Target, a bacterial RelE/StbE family addiction module toxin: MTYKLLRHKDFTAEWEKLPVAIRDQFKKKLVKVIEQPHIPKNMLRGDLAGCYKIKLLKAGVRLVYQVKDNEVVILLITVGKRADSIVYDEAKKRIKD

Starting design, a 92-residue minibinder: HPYGDKYEEFDLKEEKNPPPAHLVRVAAAVVLDDHLEAVIDGAAEMRRQGKSDAEVRAFQKEGRKIYREIERAFEIEIRAAERRDRRNARNQ

This is the structural model for those sequences.
């Protein structure tokens, strides 16, 4: 089952700031995620239940996505070079929109 | 779609112009870090499965070999990007 990818408009601005090679690495991971988005080791909890992270170690770049199983959709929420708490605080704001 | 004007479709196949050298260097660090994470995770999984120390060390040795191959590929890309940067600077 292939999930459709949608991105938050604020995610678009963050994504366009990333180098192409970093975007390519996230795209390679997302090709797998759209076929199976539930990855337990990446699952977020609490206010971010239903969300998952993709992180690139030591570069500090993280991507947060939300899974909508009923609509077969993945929402790309935020991405950036930030401390974990800052990225997750931003994701919390955007999933409430 | 039901997510209104806050969301738009995302195309995994879109292509972009090559980045400047300093951004290629950032990307190289990201790719190499991802490879290291894969080797660390793989070694940990092998240990959970009861693989011998020798088997784990062989896996890690192959991981280091691939790391150096990725490094060499990025050195070529970085040099190419540096030539583009110098060319673009002269044309200003």
């Amino acid at each position: 089952m292939t999930y459709k990818l949608l991105r938050h408009k604020d995610f678009t601005a963050e994504w366009e700031k990333l180098p192409v090679a970093i975007r390519d690495q996230f795209k390679k991971k997302l090709v797998k995620v759209i076929e199976q988005p539930h990855i337990p080791k990446n699952m977020l909890r609490g206010d971010l239940a239903g969300c998952y992270k993709i992180k690139l170690l030591k570069a500090g770049v993280r991507l947060v996505y939300q899974v909508k199983d009923n609509e077969v959709v993945i929402l790309l929420i935020t991405v950036g070079k930030r401390a974990d708490s800052i990225v997750y605080d931003e994701a919390k704001k955007r999933i409430k929109d | 779609h039901p997510y209104g004007d806050k969301y738009e479709e995302f195309d995994l196949k879109e292509e972009k112009n090559p980045p400047p050298a300093h951004l290629v260097r950032v990307a190289a660090a990201v790719v190499l870090d991802d490879h290291l994470e894969a080797v660390i995770d793989g070694a940990a999984e092998m240990r959970r499965q009861g693989k011998s120390d020798a088997e784990v060390r062989a896996f890690q040795k192959e991981g280091r070999k691939i790391y150096r191959e990725i490094e060499r590929a990025f050195e070529i890309e970085i040099r190419a990007a540096e030539r583009r940067d110098r060319r673009n600077a002269r044309n200003q």

The site spanned a target strand running from Lys4 to His8 and a helical face that included Asp24, Gln25, Lys27 and Lys28. It was rich in positive charge, with hydrophobic patches around Leu5, Leu6 and Leu57. All structures and outcomes below came from computation, with no laboratory measurement behind them.

The first trial, Y3F+E14L+P19N, was predicted to improve binding greatly. The starting design could not be placed reliably on the target, but this variant could. Binder Phe3 lay against target Leu6, Val73 and Leu75, along with Lys68 and Glu71, while binder Leu14 rested against target Asp24. Binder Asn19 made no lasting contact. Dropping a hydroxyl may have suited the hydrophobic patch, and removing an acid near Asp24 may have relieved repulsion, but the contributions could not be separated. All three replacements were carried forward.

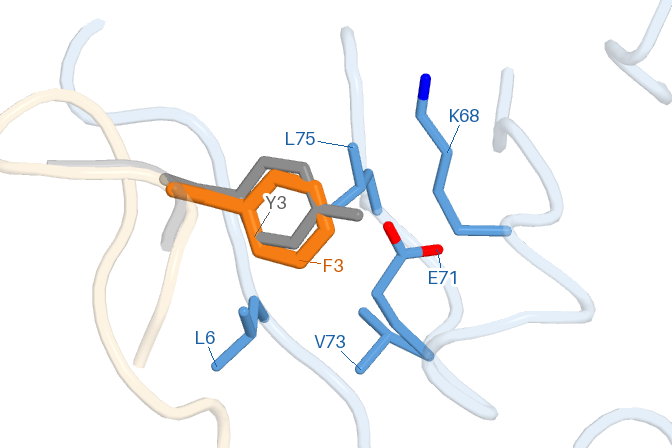
Y3F among target Leu6, Lys68, Glu71, Val73 and Leu75, with the old side chain gray, the new one orange and target residues blue. These views use one predicted model apiece and draw its polar contacts as dashes; only those that persist from model to model count as bonds in the text.

E8R+A27T+E37K underperformed the best design so far by a wide margin in silico. Glu8, on the binder's strand, had formed a salt bridge with target Arg7, and Glu37, on its first helix, had paired with target Lys41 and Lys55. Binder Ala27 had only grazed target Lys28. The variant had no dependable binding mode, plausibly because two acids facing positive residues had become positive themselves.

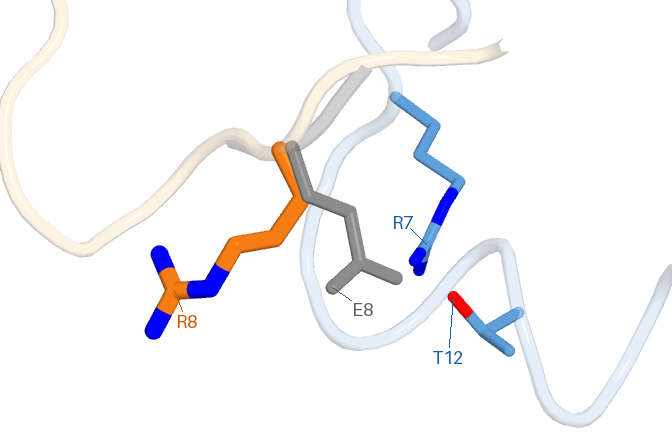
E8R beside target Arg7 and Thr12.

K16G was predicted to be beneficial. Lys16, in a binder loop, had no regular partner, whereas Gly16 hydrogen-bonded through its backbone to target Asp24. Nearby, binder Asp11 gained a salt bridge to target Lys27, and binder Glu15 left target Val20 and the like-charged Asp24 while gaining contacts with target Trp15 and Arg23. Glycine allows backbone angles that other residues disfavor, which may have let the loop settle. This became the best design so far.

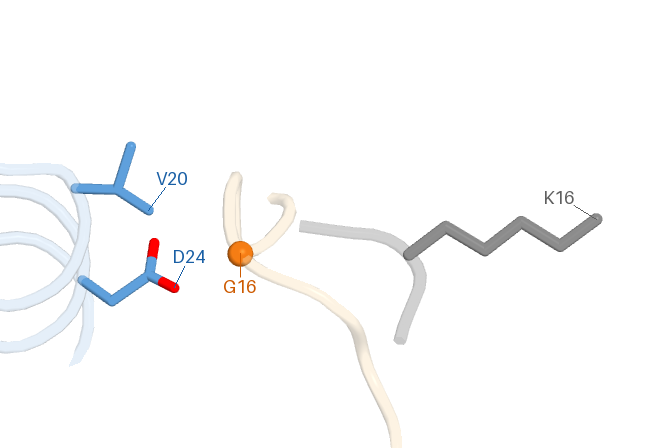
K16G near target Val20 and Asp24, with the old binder laid onto the new pose.

H1N+P18I+A27D was predicted to be neutral. Binder Asp27 formed a salt bridge with target Lys28, but Asn1 only brushed target Leu6, where His1 had rested more fully. Binder position 18 stayed out of steady contact. A gain and a loss may have cancelled, or neither mattered much, and the replacements were not kept.

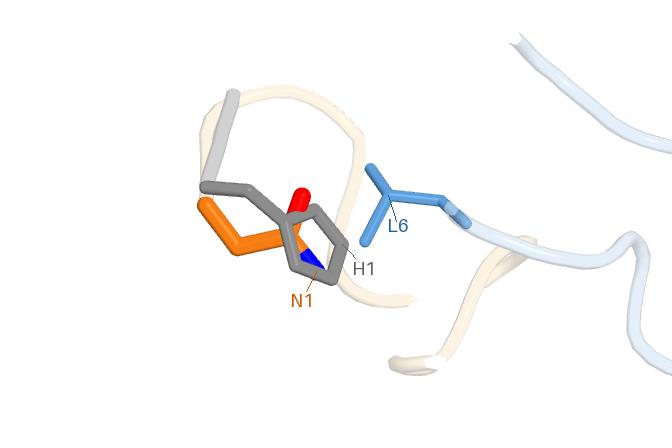
H1N next to target Leu6.

E8N+E9L was expected to hurt binding severely. Binder Glu8 had paired backbones with target Arg7, bridged to its side chain and hydrogen-bonded to target Thr12, while binder Glu9 had a salt bridge with target Lys4. Without these acids, no trustworthy complex emerged. This suggested that charge attraction helped hold the strands together, although neither replacement was tested alone.

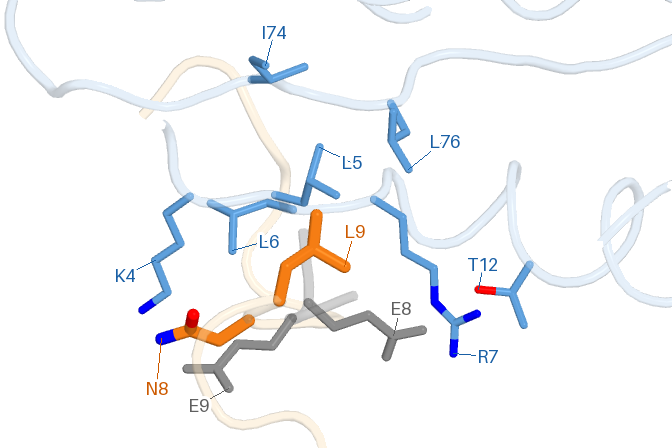
E8N+E9L laid onto the earlier design's pose, near target Lys4, Leu6, Arg7 and Thr12.

F3Y+E15I+H22Y left predicted binding about unchanged. Binder Tyr3 kept the neighbors of Phe3 except target Val73. Binder Ile15 gave up salt bridges to target Arg23 and Lys27 and a hydrogen bond to Trp15, but lay against target Val20, Arg23 and Lys27. On the binder helix, Tyr22 retained the histidine's hydrogen bond to target Asp24 and added packing there. New nonpolar contact may have offset the losses. The variant was set aside.

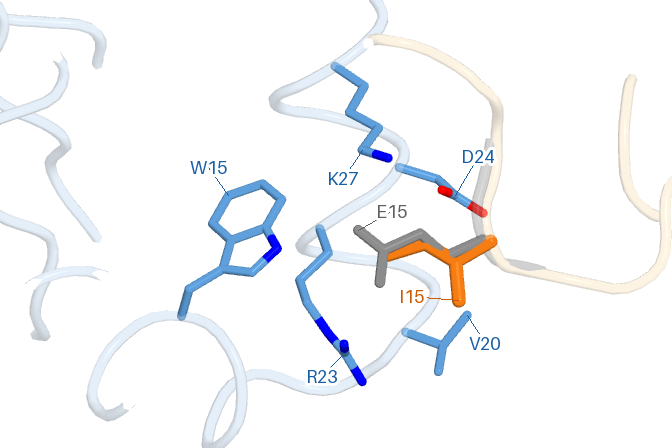
E15I among target Trp15, Val20, Arg23, Asp24 and Lys27.

F10A+A29I+D34A was predicted to be strongly deleterious. Phe10, just past the binder's strand, had nestled among target Leu5, Arg7, Trp15, Lys27 and Leu76. Alanine kept the backbone hydrogen bond to Leu5 but no longer reached the last three. On the binder helix, Ala34 lost the salt bridge to target Lys29, while Ile29 stayed against target Gln25. The vacated pocket and the missing ion pair were both plausible causes.

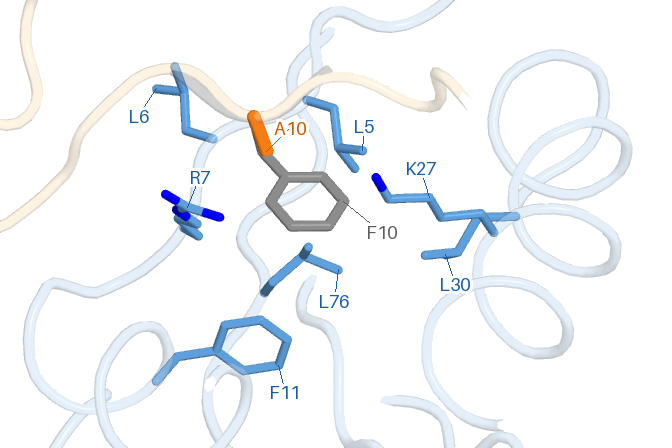
F10A with target Leu5, Arg7, Phe11, Lys27, Leu30 and Leu76.

For E8Y+D11W, the prediction was greatly impaired binding. Binder Glu8 and Asp11 had formed salt bridges with target Arg7 and Lys27, respectively, and with aromatic rings in their place the binder's position became uncertain. Lost charge, added bulk or both could have been responsible.

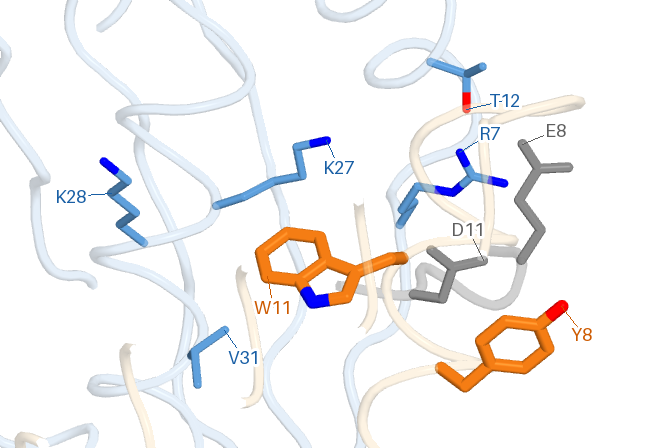
E8Y+D11W with target Arg7, Thr12, Lys27, Lys28 and Val31.

F10Y+L36V underperformed in silico. Binder Tyr10 hydrogen-bonded to target Trp15 and Lys27 but lost the ring's packing against Leu5 and Leu76, and neighboring binder Asp11 let go of Lys27. Binder Val36 touched target Leu57 as leucine had. The contacts thus pointed to the hydroxyl drawing the ring out of its hydrophobic seat, though a cost from the shorter valine could not be excluded.

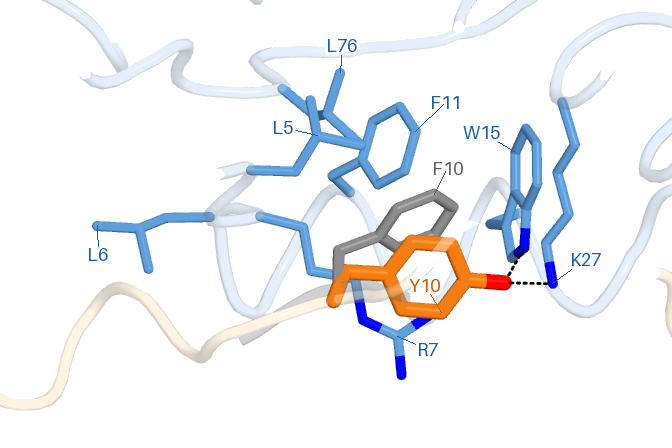
F10Y with target Leu5, Arg7, Trp15, Lys27 and Leu76.

D5A made no appreciable difference to predicted binding. Asp5, in the loop before the binder's strand, had a backbone hydrogen bond to target Lys9, and Ala5 had no persistent contact. That bond and this particular acid therefore appeared dispensable. The best design so far retained Asp5.

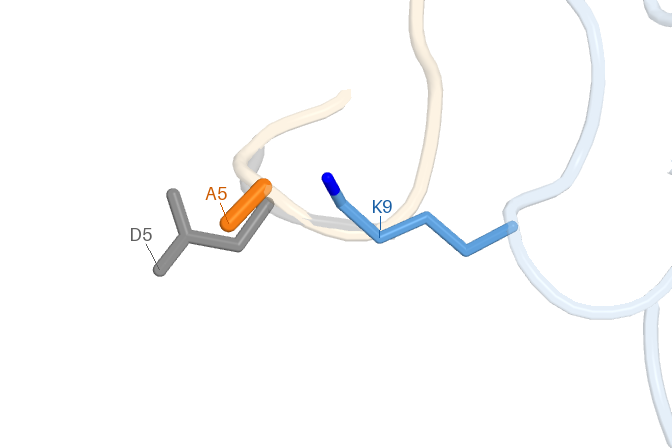
D5A beside target Lys9.

D5Y+F10E+D41W was predicted to impair binding sharply, and no reliable arrangement of the complex remained. Glutamate replaced the binder's Phe10 ring in a largely hydrophobic pocket, where burying a charge would be costly. Tryptophan removed the salt bridge between binder Asp41 and target Lys41. Either could have explained the result, and tolerance of alanine at binder position 5 did not guarantee room for tyrosine.

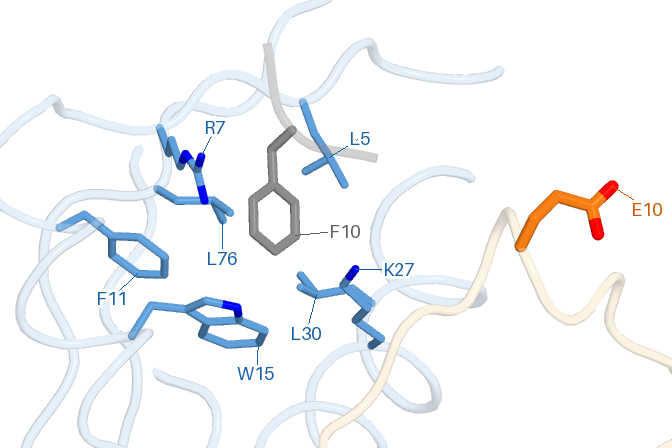
F10E laid onto the earlier design's pose, among target Leu5, Trp15, Lys27, Leu30 and Leu76.

E8F+E37Y was expected to hurt. Binder Phe8 preserved the backbone pairing with target Arg7 and leaned on Arg7 and Lys9, but lost the salt bridge and the bond to Thr12. Binder Tyr37 traded salt bridges with target Lys41 and Lys55 for packing against Lys55 and a hydrogen bond to target Arg82. The modelled complex could thus survive without these glutamates, but the new contacts apparently did not repay their loss.

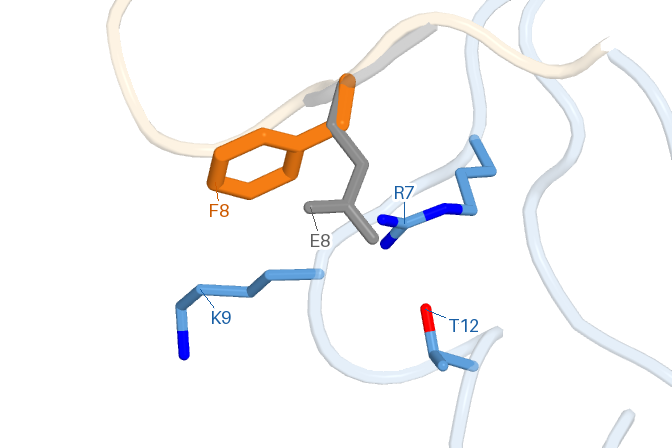
E8F near target Arg7, Lys9 and Thr12.

In silico, Y7W+L12D underperformed heavily. Tyr7, on the binder's strand, had fitted against target Leu6, Arg7, His8, Leu75 and Ile77. Leu12, in the following loop, had sat among target Leu5, Lys27, Leu30, Val31 and Ile34. The variant could not be positioned with confidence. Aspartate was a poor chemical match for that mostly oily patch, and the larger tryptophan may also have been hard to accommodate.

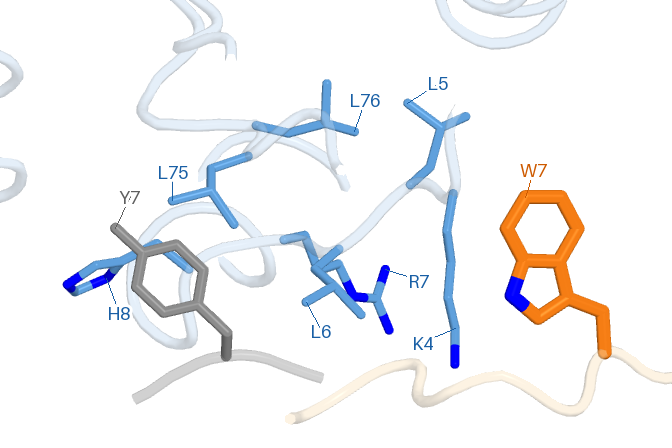
Y7W laid onto the earlier design's pose, beside target Leu6, Arg7, His8 and Leu75.

G16Q was predicted to be deleterious. The binder's backbone bond from position 16 to target Asp24 disappeared, as did the salt bridge from binder Asp11 to target Lys27. Both had arrived with glycine. Since lysine and glutamine each fared worse in a single-residue comparison, the loop probably benefited from glycine's flexibility or small size.

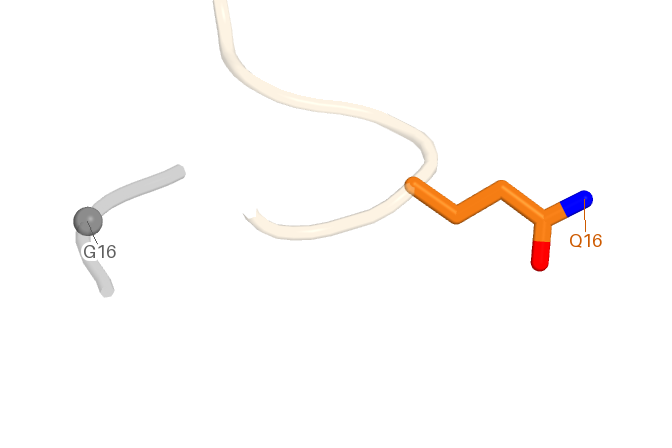
G16Q, with the old binder laid onto the new pose and no target residue close enough to draw.

H22Y+A27D outperformed the best design so far in silico. Binder Tyr22 added packing against target Asp24 while preserving the hydrogen bond, and binder Asp27 turned a glancing contact with target Lys28 into a salt bridge. Each replacement had made the same contacts in a neutral trial. Their earlier companions may have masked a benefit, or the two gains may have registered only together. Both were kept.

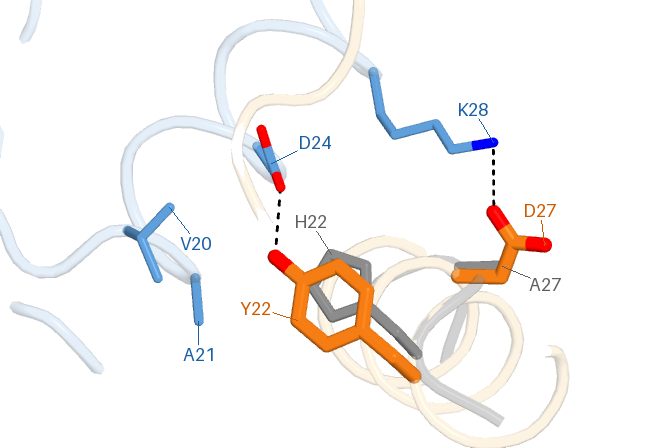
H22Y+A27D with target Val20, Ala21, Asp24 and Lys28.

Y7F+A29L+E37R was predicted to impair binding. Binder Phe7 kept all the tyrosine's partners, and Leu29 extended to target Ala21, although binder Val26 lost touch with target Gln25. Binder Arg37 forfeited the salt bridges to target Lys41 and Lys55 and brought positive charge close to Lys41. That reversal was the likeliest cause, though it was not isolated.

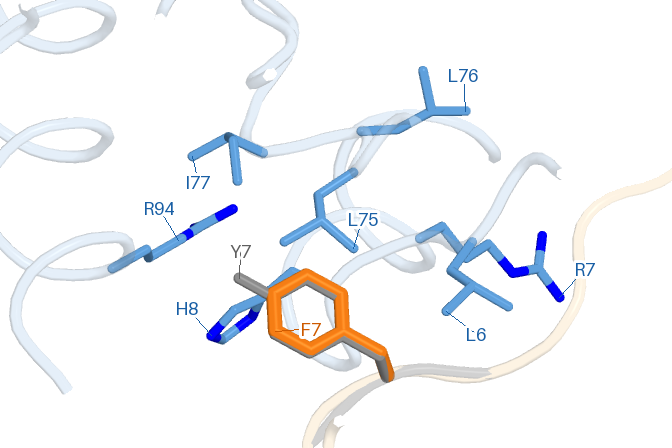
Y7F among target Leu6, Arg7, His8, Leu75 and Ile77.

The best design overall carried Y3F+E14L+K16G+P19N+H22Y+A27D and far outperformed the start in silico, with a confidently predicted interface.

Its sequence: HPFGDKYEEFDLKLEGNPNPAYLVRVDAAVVLDDHLEAVIDGAAEMRRQGKSDAEVRAFQKEGRKIYREIERAFEIEIRAAERRDRRNARNQ

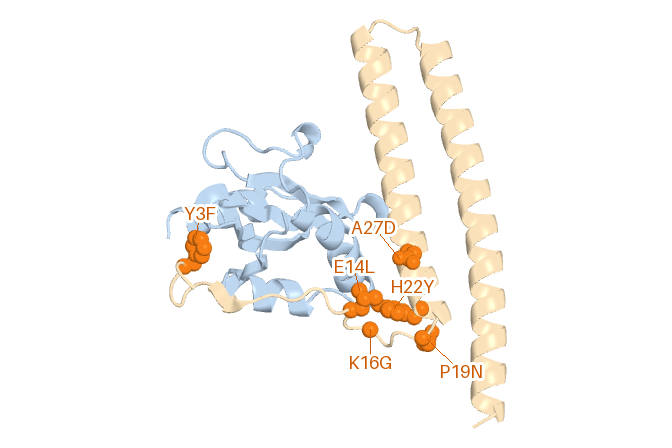
The whole final complex, with the target pale blue, the binder pale orange and side chains that differ from the start as orange spheres.

The predictions favored a binder that paired a short strand with the target's strand and met its basic residues with acids. Binder Glu8, Glu9 and Asp11 faced target Arg7, Lys4 and Lys27. Along the binder helix, Asp27, Asp34, Glu37 and Asp41 engaged the target's lysines at 28, 29, 41 and 55. Hydrophobic contact came from aromatic rings at binder positions 3 and 7, phenylalanine at 10 and leucine at 12. Glycine was preferred at 16, and Leu14 and Tyr22 lay against target Asp24, while position 5 accepted alanine.

The changes to avoid were removing or reversing the charges at binder positions 8 and 37, shrinking Phe10 or making it polar, placing an acid at 12, and restoring a long side chain at 16. Apart from positions 5 and 16, these preferences were inferred from combined replacements and their modelled contacts.